# A minibinder against bacterial pyrimidine/purine nucleoside phosphorylase

We began with a helical minibinder of 92 residues, modelled with its sixth helix and tail lying against the strands of its target, a bacterial pyrimidine/purine nucleoside phosphorylase.

Starting design: SKLADKMFDMMTDEQREKLLDAFGGDEDKVKELKEKLEEFFDKLGADDFDFKFHEKTQQLYDFLYKEFKDEGEDALKYLKKFINNFAWKFNQ

Target: MSQFTNVAITKEANIYFDGNVTSRSVHFADGTKKTLGIMLPGDYEFNTGAKELMEILSGDLEIQLVGEEWRKISAGESFEVPANSSFKLKIYKITDYCCSFLG

Backbone model:
Amino acid sequence: MSQFTNVAITKEANIYFDGNVTSRSVHFADGTKKTLGIMLPGDYEFNTGAKELMEILSGDLEIQLVGEEWRKISAGESFEVPANSSFKLKIYKITDYCCSFLG
Amino acid sequence: SKLADKMFDMMTDEQREKLLDAFGGDEDKVKELKEKLEEFFDKLGADDFDFKFHEKTQQLYDFLYKEFKDEGEDALKYLKKFINNFAWKFNQ
């Protein structure tokens, strides 16, 4: 389950924080989108539109959602971020992620 | 500008407080920031600005830097962070 098939990929990268967080957008036949990306060690914060599922393929990080405590996320784990909210990240190792947009 | 309104409407309470603190508690400067963002995005039209391109994000930062460079290093650092916080949302 480590690959997508029959997808379109937007060639231009999504670039955040001077290149320390990046991704590519992957478009599926059903019209849905995911992003595949890398986060370098550092502290980040992002605002959401749609609800998101963040799957961590490799890496070592902590996350904090609005109103919640920091919690550890290890490789192979995932977390959701509410729509119209934000999340903070402490990235300890190069982190490989897939972001899905749940609506 | 629709985009500037969205950026400000979608800030969390913590983000609003940190933005104000970065400008030394000066609410008029935060209002000026919103006005300058409106000005920037109105000239481009909402459909012409694309946070996906690093050069476009740099153009926005350079515009804000020119307007607010005298506010100090903390304000400029936060403006850069502010842009990146919302770039994620707007690249969705």

The binder's Trp88 sat among largely aromatic target side chains, while its second helix approached the target's Glu45 and Lys88. Every structure and every effect on binding came from a computational model's assessment of the interface, and none was measured. Each trial made two substitutions in the current lead, the best binder so far.

## Phenylalanine 53 to aspartate, asparagine 84 to methionine

Phe53, in a loop, rested on the target's Glu12, and Asn84, in helix six, hydrogen-bonded to the backbone of target Phe17. With these substitutions, the binder's predicted rank fell below the current lead's. Met84 lay against target Tyr16 and Phe17 without that bond, and Asp53 lost contact, perhaps repelled by the glutamate.

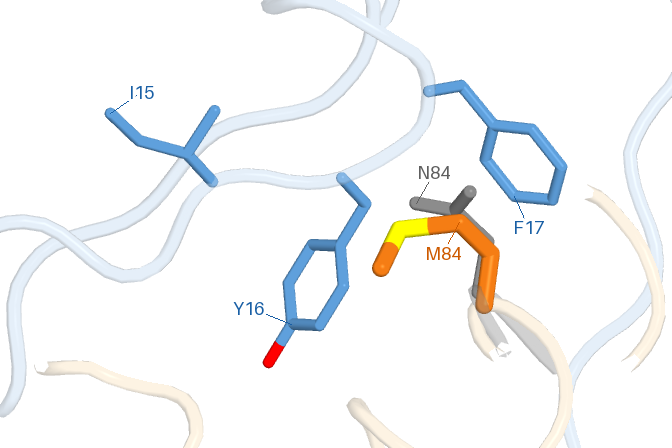
Asparagine 84 to methionine, with the old side chain gray, the new one orange, and target Ile15, Tyr16 and Phe17 blue. The close-ups each come from a single predicted structure, whose polar contacts are dashed; only those that persist from model to model count as bonds in the text.

## Glutamate 14 to leucine, lysine 18 to glycine

In helix two, Glu14 formed a salt bridge with target Lys88, while Lys18 put a like charge nearby. The pair was predicted to be detrimental to binding. Neither replacement held a contact, so losing the bridge, and possibly loosening the helix with glycine, may have outweighed any relief from repulsion.

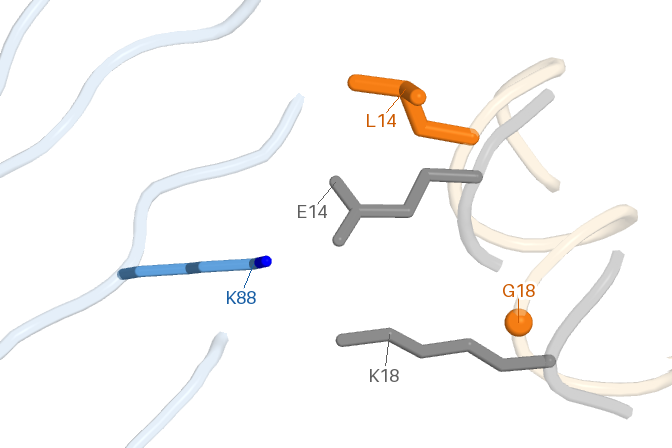
Glutamate 14 to leucine and lysine 18 to glycine, beside target Lys88.

## Histidine 54 to methionine, lysine 81 to leucine

Here we examined His54, in helix five against target Ile15, and Lys81, salt-bridged from helix six to target Glu45. Computed binding was diminished. Met54 touched target Ile15 and Asp18, and Leu81 met target Phe17, but this packing apparently could not replace the charge pair.

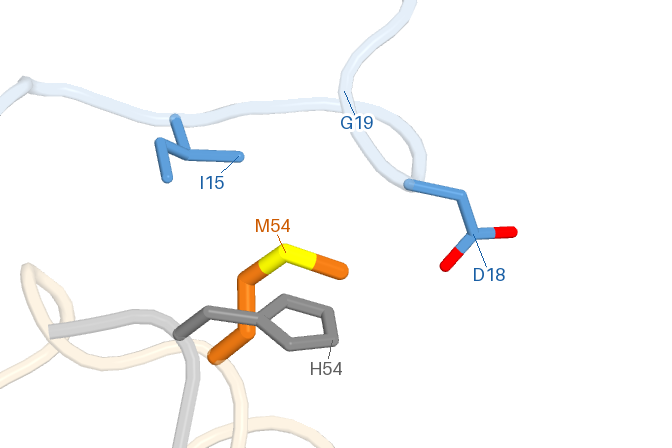
Histidine 54 to methionine, near target Ile15 and Asp18.

## Tryptophan 88 to phenylalanine, asparagine 91 to phenylalanine

Trp88 nestled among target Tyr16, Phe46, Met54, Phe87 and Tyr97 and hydrogen-bonded to target Glu52. In the tail, Asn91 bonded to target Tyr16 and Lys33. Once both were replaced, the design was expected to bind far worse. The model could not place it reliably. Phenylalanine lacks the polar groups of both original side chains, a plausible cause.

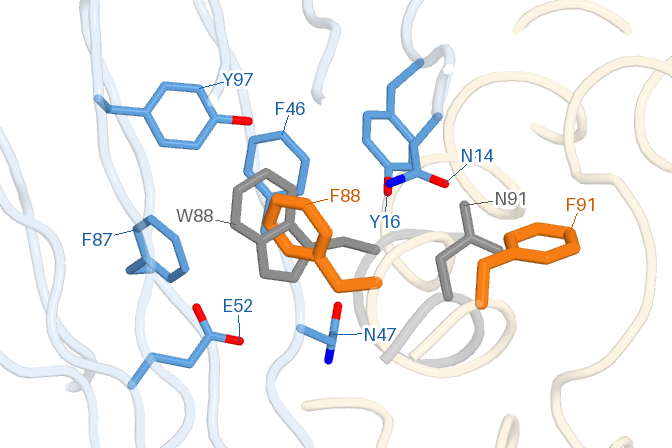
Tryptophan 88 and asparagine 91 to phenylalanine, near target Tyr16, Phe46 and Glu52.

## Asparagine 85 to glutamine, lysine 89 to tyrosine

Both helix-six residues made backbone hydrogen bonds with target Asn47. Asn85 also touched target Glu45, and Lys89 ran along target Asn47 to Gly49. According to the model, the substitutions increased binding, and both were carried forward. Gln85 kept its predecessor's contacts while Tyr89 touched only target Gly49, so the contacts did not explain the gain.

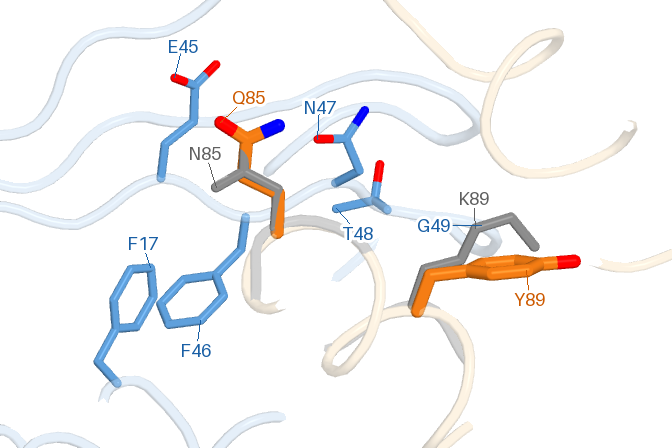
Asparagine 85 to glutamine and lysine 89 to tyrosine, along target Glu45 through Gly49.

## Phenylalanine 51 to tyrosine, phenylalanine 86 to isoleucine

Phe51, in helix four, had no lasting target contact, while Phe86, in helix six, leaned on target Asn47. With these changes, the binder was predicted to rank below the current lead. Neither new residue engaged the target, and the binder's Lys81 lost its salt bridge, suggesting a shift in helix six.

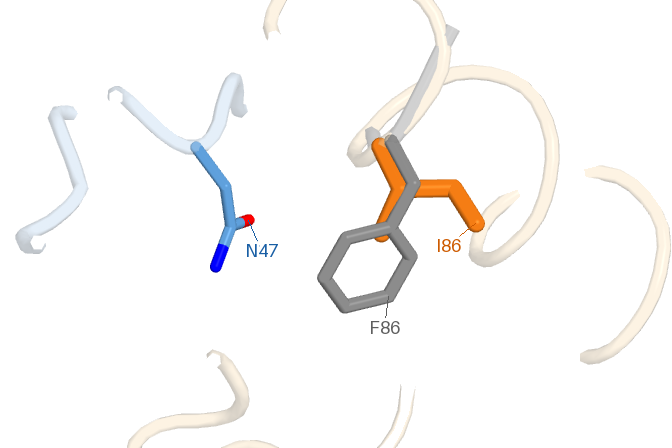
Phenylalanine 86 to isoleucine, beside target Asn47.

## Methionine 11 to leucine, alanine 87 to lysine

Met11, in a loop, grazed target Asn47, and Ala87, in helix six, touched target Tyr16. The pair was predicted to benefit binding, and both were kept. Leu11 remained peripheral. Lys87 retained the tyrosine contact and hydrogen-bonded to the backbone of target Ile15, so its reach and terminal amine may have helped.

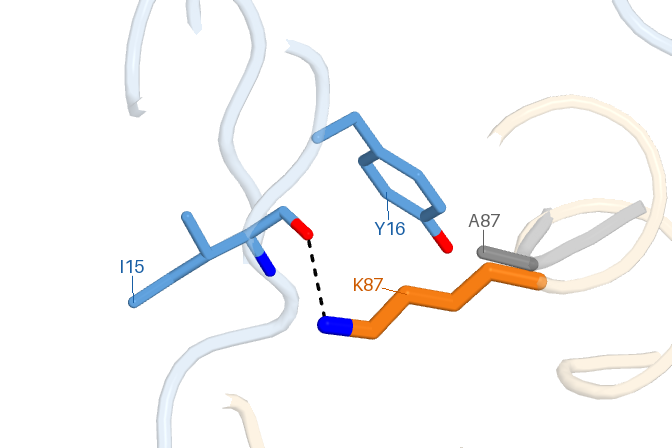
Alanine 87 to lysine, beside target Ile15 and Tyr16.

## Aspartate 42 to glutamate, lysine 87 to alanine

Next we examined Asp42, in helix three with no steady target partner, and Lys87, with its new hydrogen bond. Modelled binding was diminished. Ala87 still touched target Tyr16 but lost the bond, and Glu42 stayed out of contact. That supported a role for the lysine, although the accompanying substitution left some doubt.

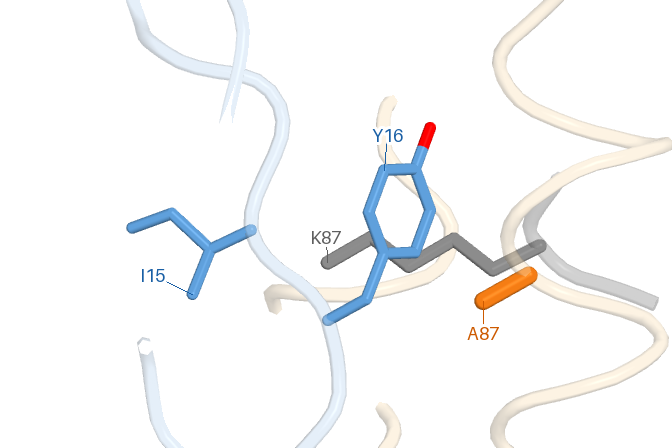
Lysine 87 to alanine, beside target Ile15 and Tyr16.

## Asparagine 84 to threonine, asparagine 91 to leucine

Asn84 bonded to the backbone of target Phe17, and Asn91 to target Tyr16 and Lys33. With both replaced, the design was expected to bind far worse. No dependable pose emerged. Threonine may have been too short, and leucine's side chain cannot hydrogen-bond.

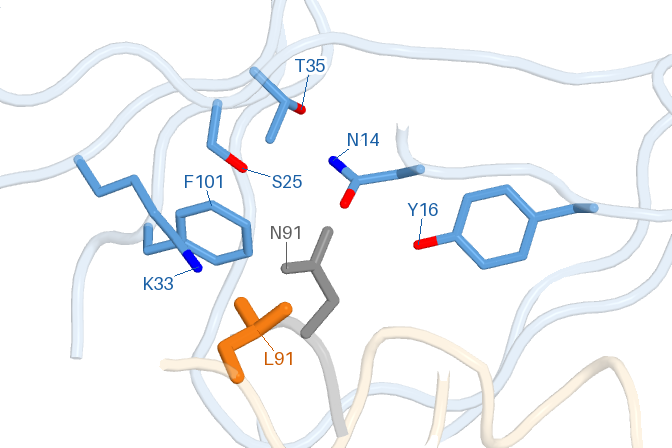
Asparagine 91 to leucine, overlaid on the earlier pose near target Tyr16 and Lys33.

## Lysine 18 to glutamate, lysine 52 to leucine

Lys18 still sat near target Lys88, while Lys52, in helix four, bonded to target Glu12 and Asn14. In the model, these substitutions increased binding, giving a new lead. Yet Leu52 held no contact, and Glu18 met another like charge, target Glu45. The contacts offered no clear reason for the improvement.

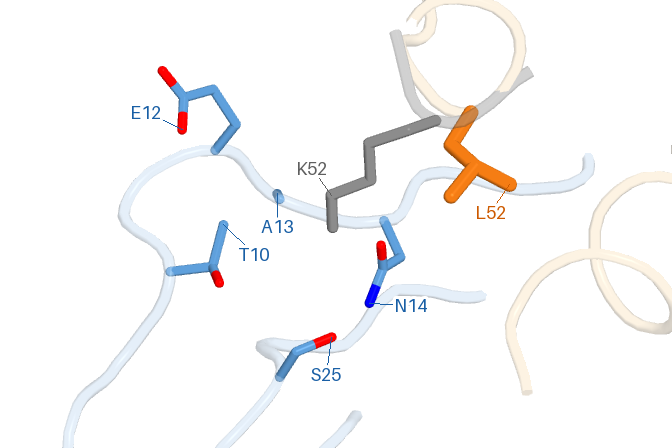
Lysine 52 to leucine, near target Glu12 and Asn14.

## Glutamine 15 to methionine, asparagine 91 to threonine

Gln15, in helix two, hydrogen-bonded to target Glu45 and Asn47, and Asn91 to target Tyr16 and Lys33. With this pair, the predicted rank fell far below the current lead's. Met15 merely rested on target Asn47, and Thr91 offered only a backbone bond to target Lys33. Losing the amides' hydrogen bonds probably mattered.

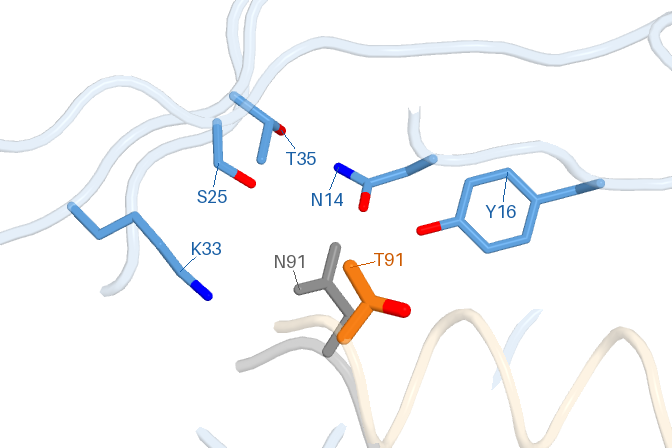
Asparagine 91 to threonine, near target Tyr16 and Lys33.

## Glutamine 15 to threonine, glutamine 92 to tryptophan

Gln15 bridged target Glu45 and Asn47. The terminal Gln92 bonded to target Lys33 and Ala50 and touched target Gly49 and Phe101. The substitutions were predicted to be severely detrimental to binding. Placement became uncertain, perhaps because threonine lacked reach or tryptophan crowded the tail.

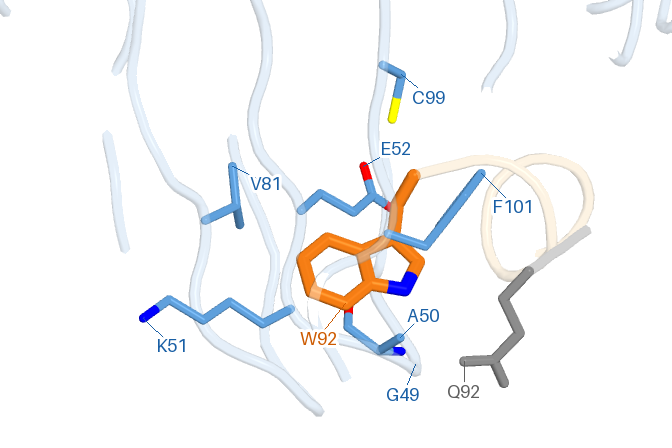
Glutamine 92 to tryptophan, overlaid on the earlier pose near target Gly49, Ala50 and Phe101.

## Methionine 10 to serine, lysine 80 to arginine

Here we examined Met10, in helix one against target Asn47, and Lys80, salt-bridged from helix six to target Asp18. Computed binding was weakened. The smaller Ser10 only brushed the asparagine, and Arg80 lost the bridge despite keeping the charge. Either loss could have been responsible.

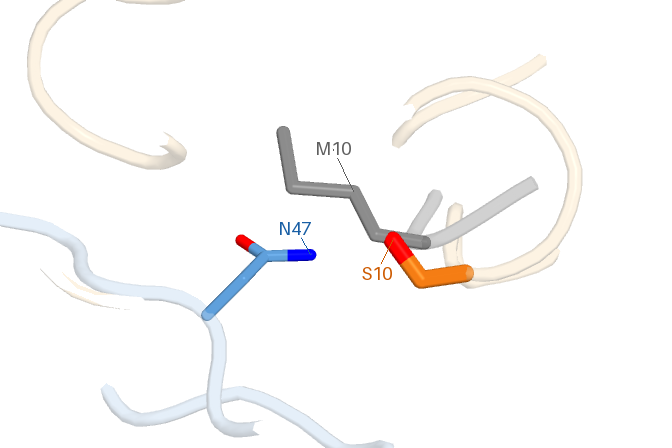
Methionine 10 to serine, beside target Asn47.

## Glutamate 18 to glutamine, asparagine 91 to histidine

Glu18 lay near target Glu45, and Asn91 bonded to target Tyr16 and Lys33. Once these changes were made, the design was expected to bind worse. Gln18 grazed target Lys88. His91 kept a backbone bond to target Lys33 and exchanged target Tyr16 for Asn14, perhaps a partial compensation.

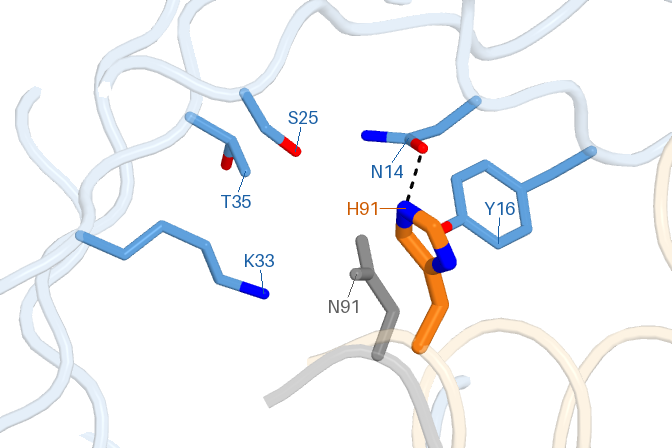
Asparagine 91 to histidine, near target Asn14, Tyr16 and Lys33.

## Glutamine 85 to asparagine, asparagine 91 to phenylalanine

Gln85 touched target Glu45 and bonded to target Asn47, while Asn91 held its two bonds. According to the model, the substitutions greatly decreased binding. No trustworthy arrangement resulted. Since Asn85 had been accommodated at the start, suspicion fell on the bulky, nonpolar Phe91.

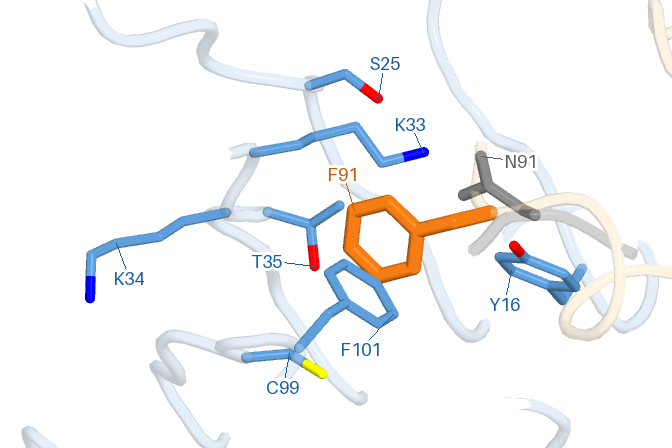
Asparagine 91 to phenylalanine, overlaid on the earlier pose near target Tyr16 and Lys33.

## Tryptophan 88 to isoleucine, asparagine 91 to tyrosine

Trp88 occupied its aromatic pocket, sharing target Tyr16 with the binder's Asn91. With these replacements, the binder was predicted to rank far below the current lead. It could not be placed with confidence. Isoleucine may have underfilled the pocket, and tyrosine may have crowded its edge.

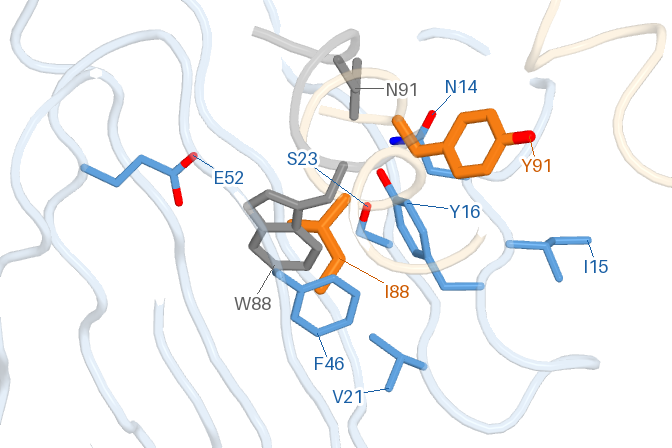
Tryptophan 88 to isoleucine and asparagine 91 to tyrosine, overlaid on the earlier pose near target Tyr16, Phe46 and Glu52.

## Asparagine 91 to tryptophan, glutamine 92 to tyrosine

Together, these tail residues bonded to target Tyr16, Lys33 and Ala50. The pair was predicted to be strongly detrimental to binding. The pose was unresolved, possibly because two large rings could not fit where the amides had sat.

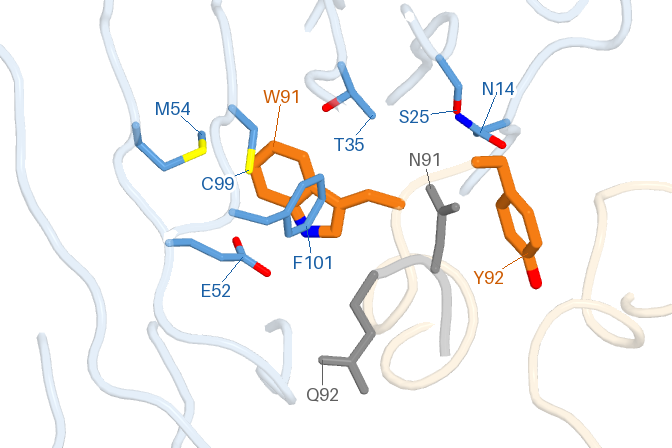
Asparagine 91 to tryptophan and glutamine 92 to tyrosine, overlaid on the earlier pose near target Asn14, Thr35 and Phe101.

## What this target wanted

The best design came from the tenth trial and carried Leu11, Glu18, Leu52, Gln85, Lys87 and Tyr89. Its interface was confidently modelled, and it was predicted to bind far better than the start.

Final design: SKLADKMFDMLTDEQREELLDAFGGDEDKVKELKEKLEEFFDKLGADDFDFLFHEKTQQLYDFLYKEFKDEGEDALKYLKKFINQFKWYFNQ

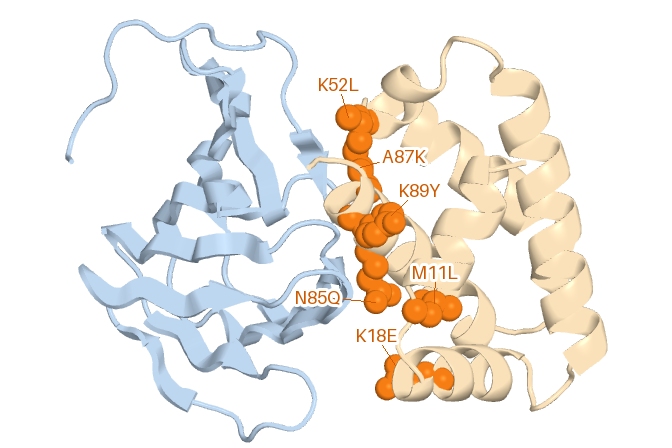
The final complex, with the target pale blue, the binder pale orange and the substituted side chains as orange spheres.

The predictions favored an interface carried by the binder's sixth helix and tail: tryptophan at 88 to fill the aromatic pocket and bond to target Glu52, surrounded by hydrogen-bonding amides at 84, 85, 91 and 92. They favored lysines at 80 and 81 facing target acids, and probably at 87 to reach the target backbone. The binder's Met10, Gln15 and Tyr89 gathered around target Asn47.

They disfavored trading these amides or salt bridges for hydrophobic packing, shrinking Trp88, and loading the tail with large rings. Every variant lacking Asn91 fared worse, but substitutions always came in pairs, so each single-position preference remained an inference.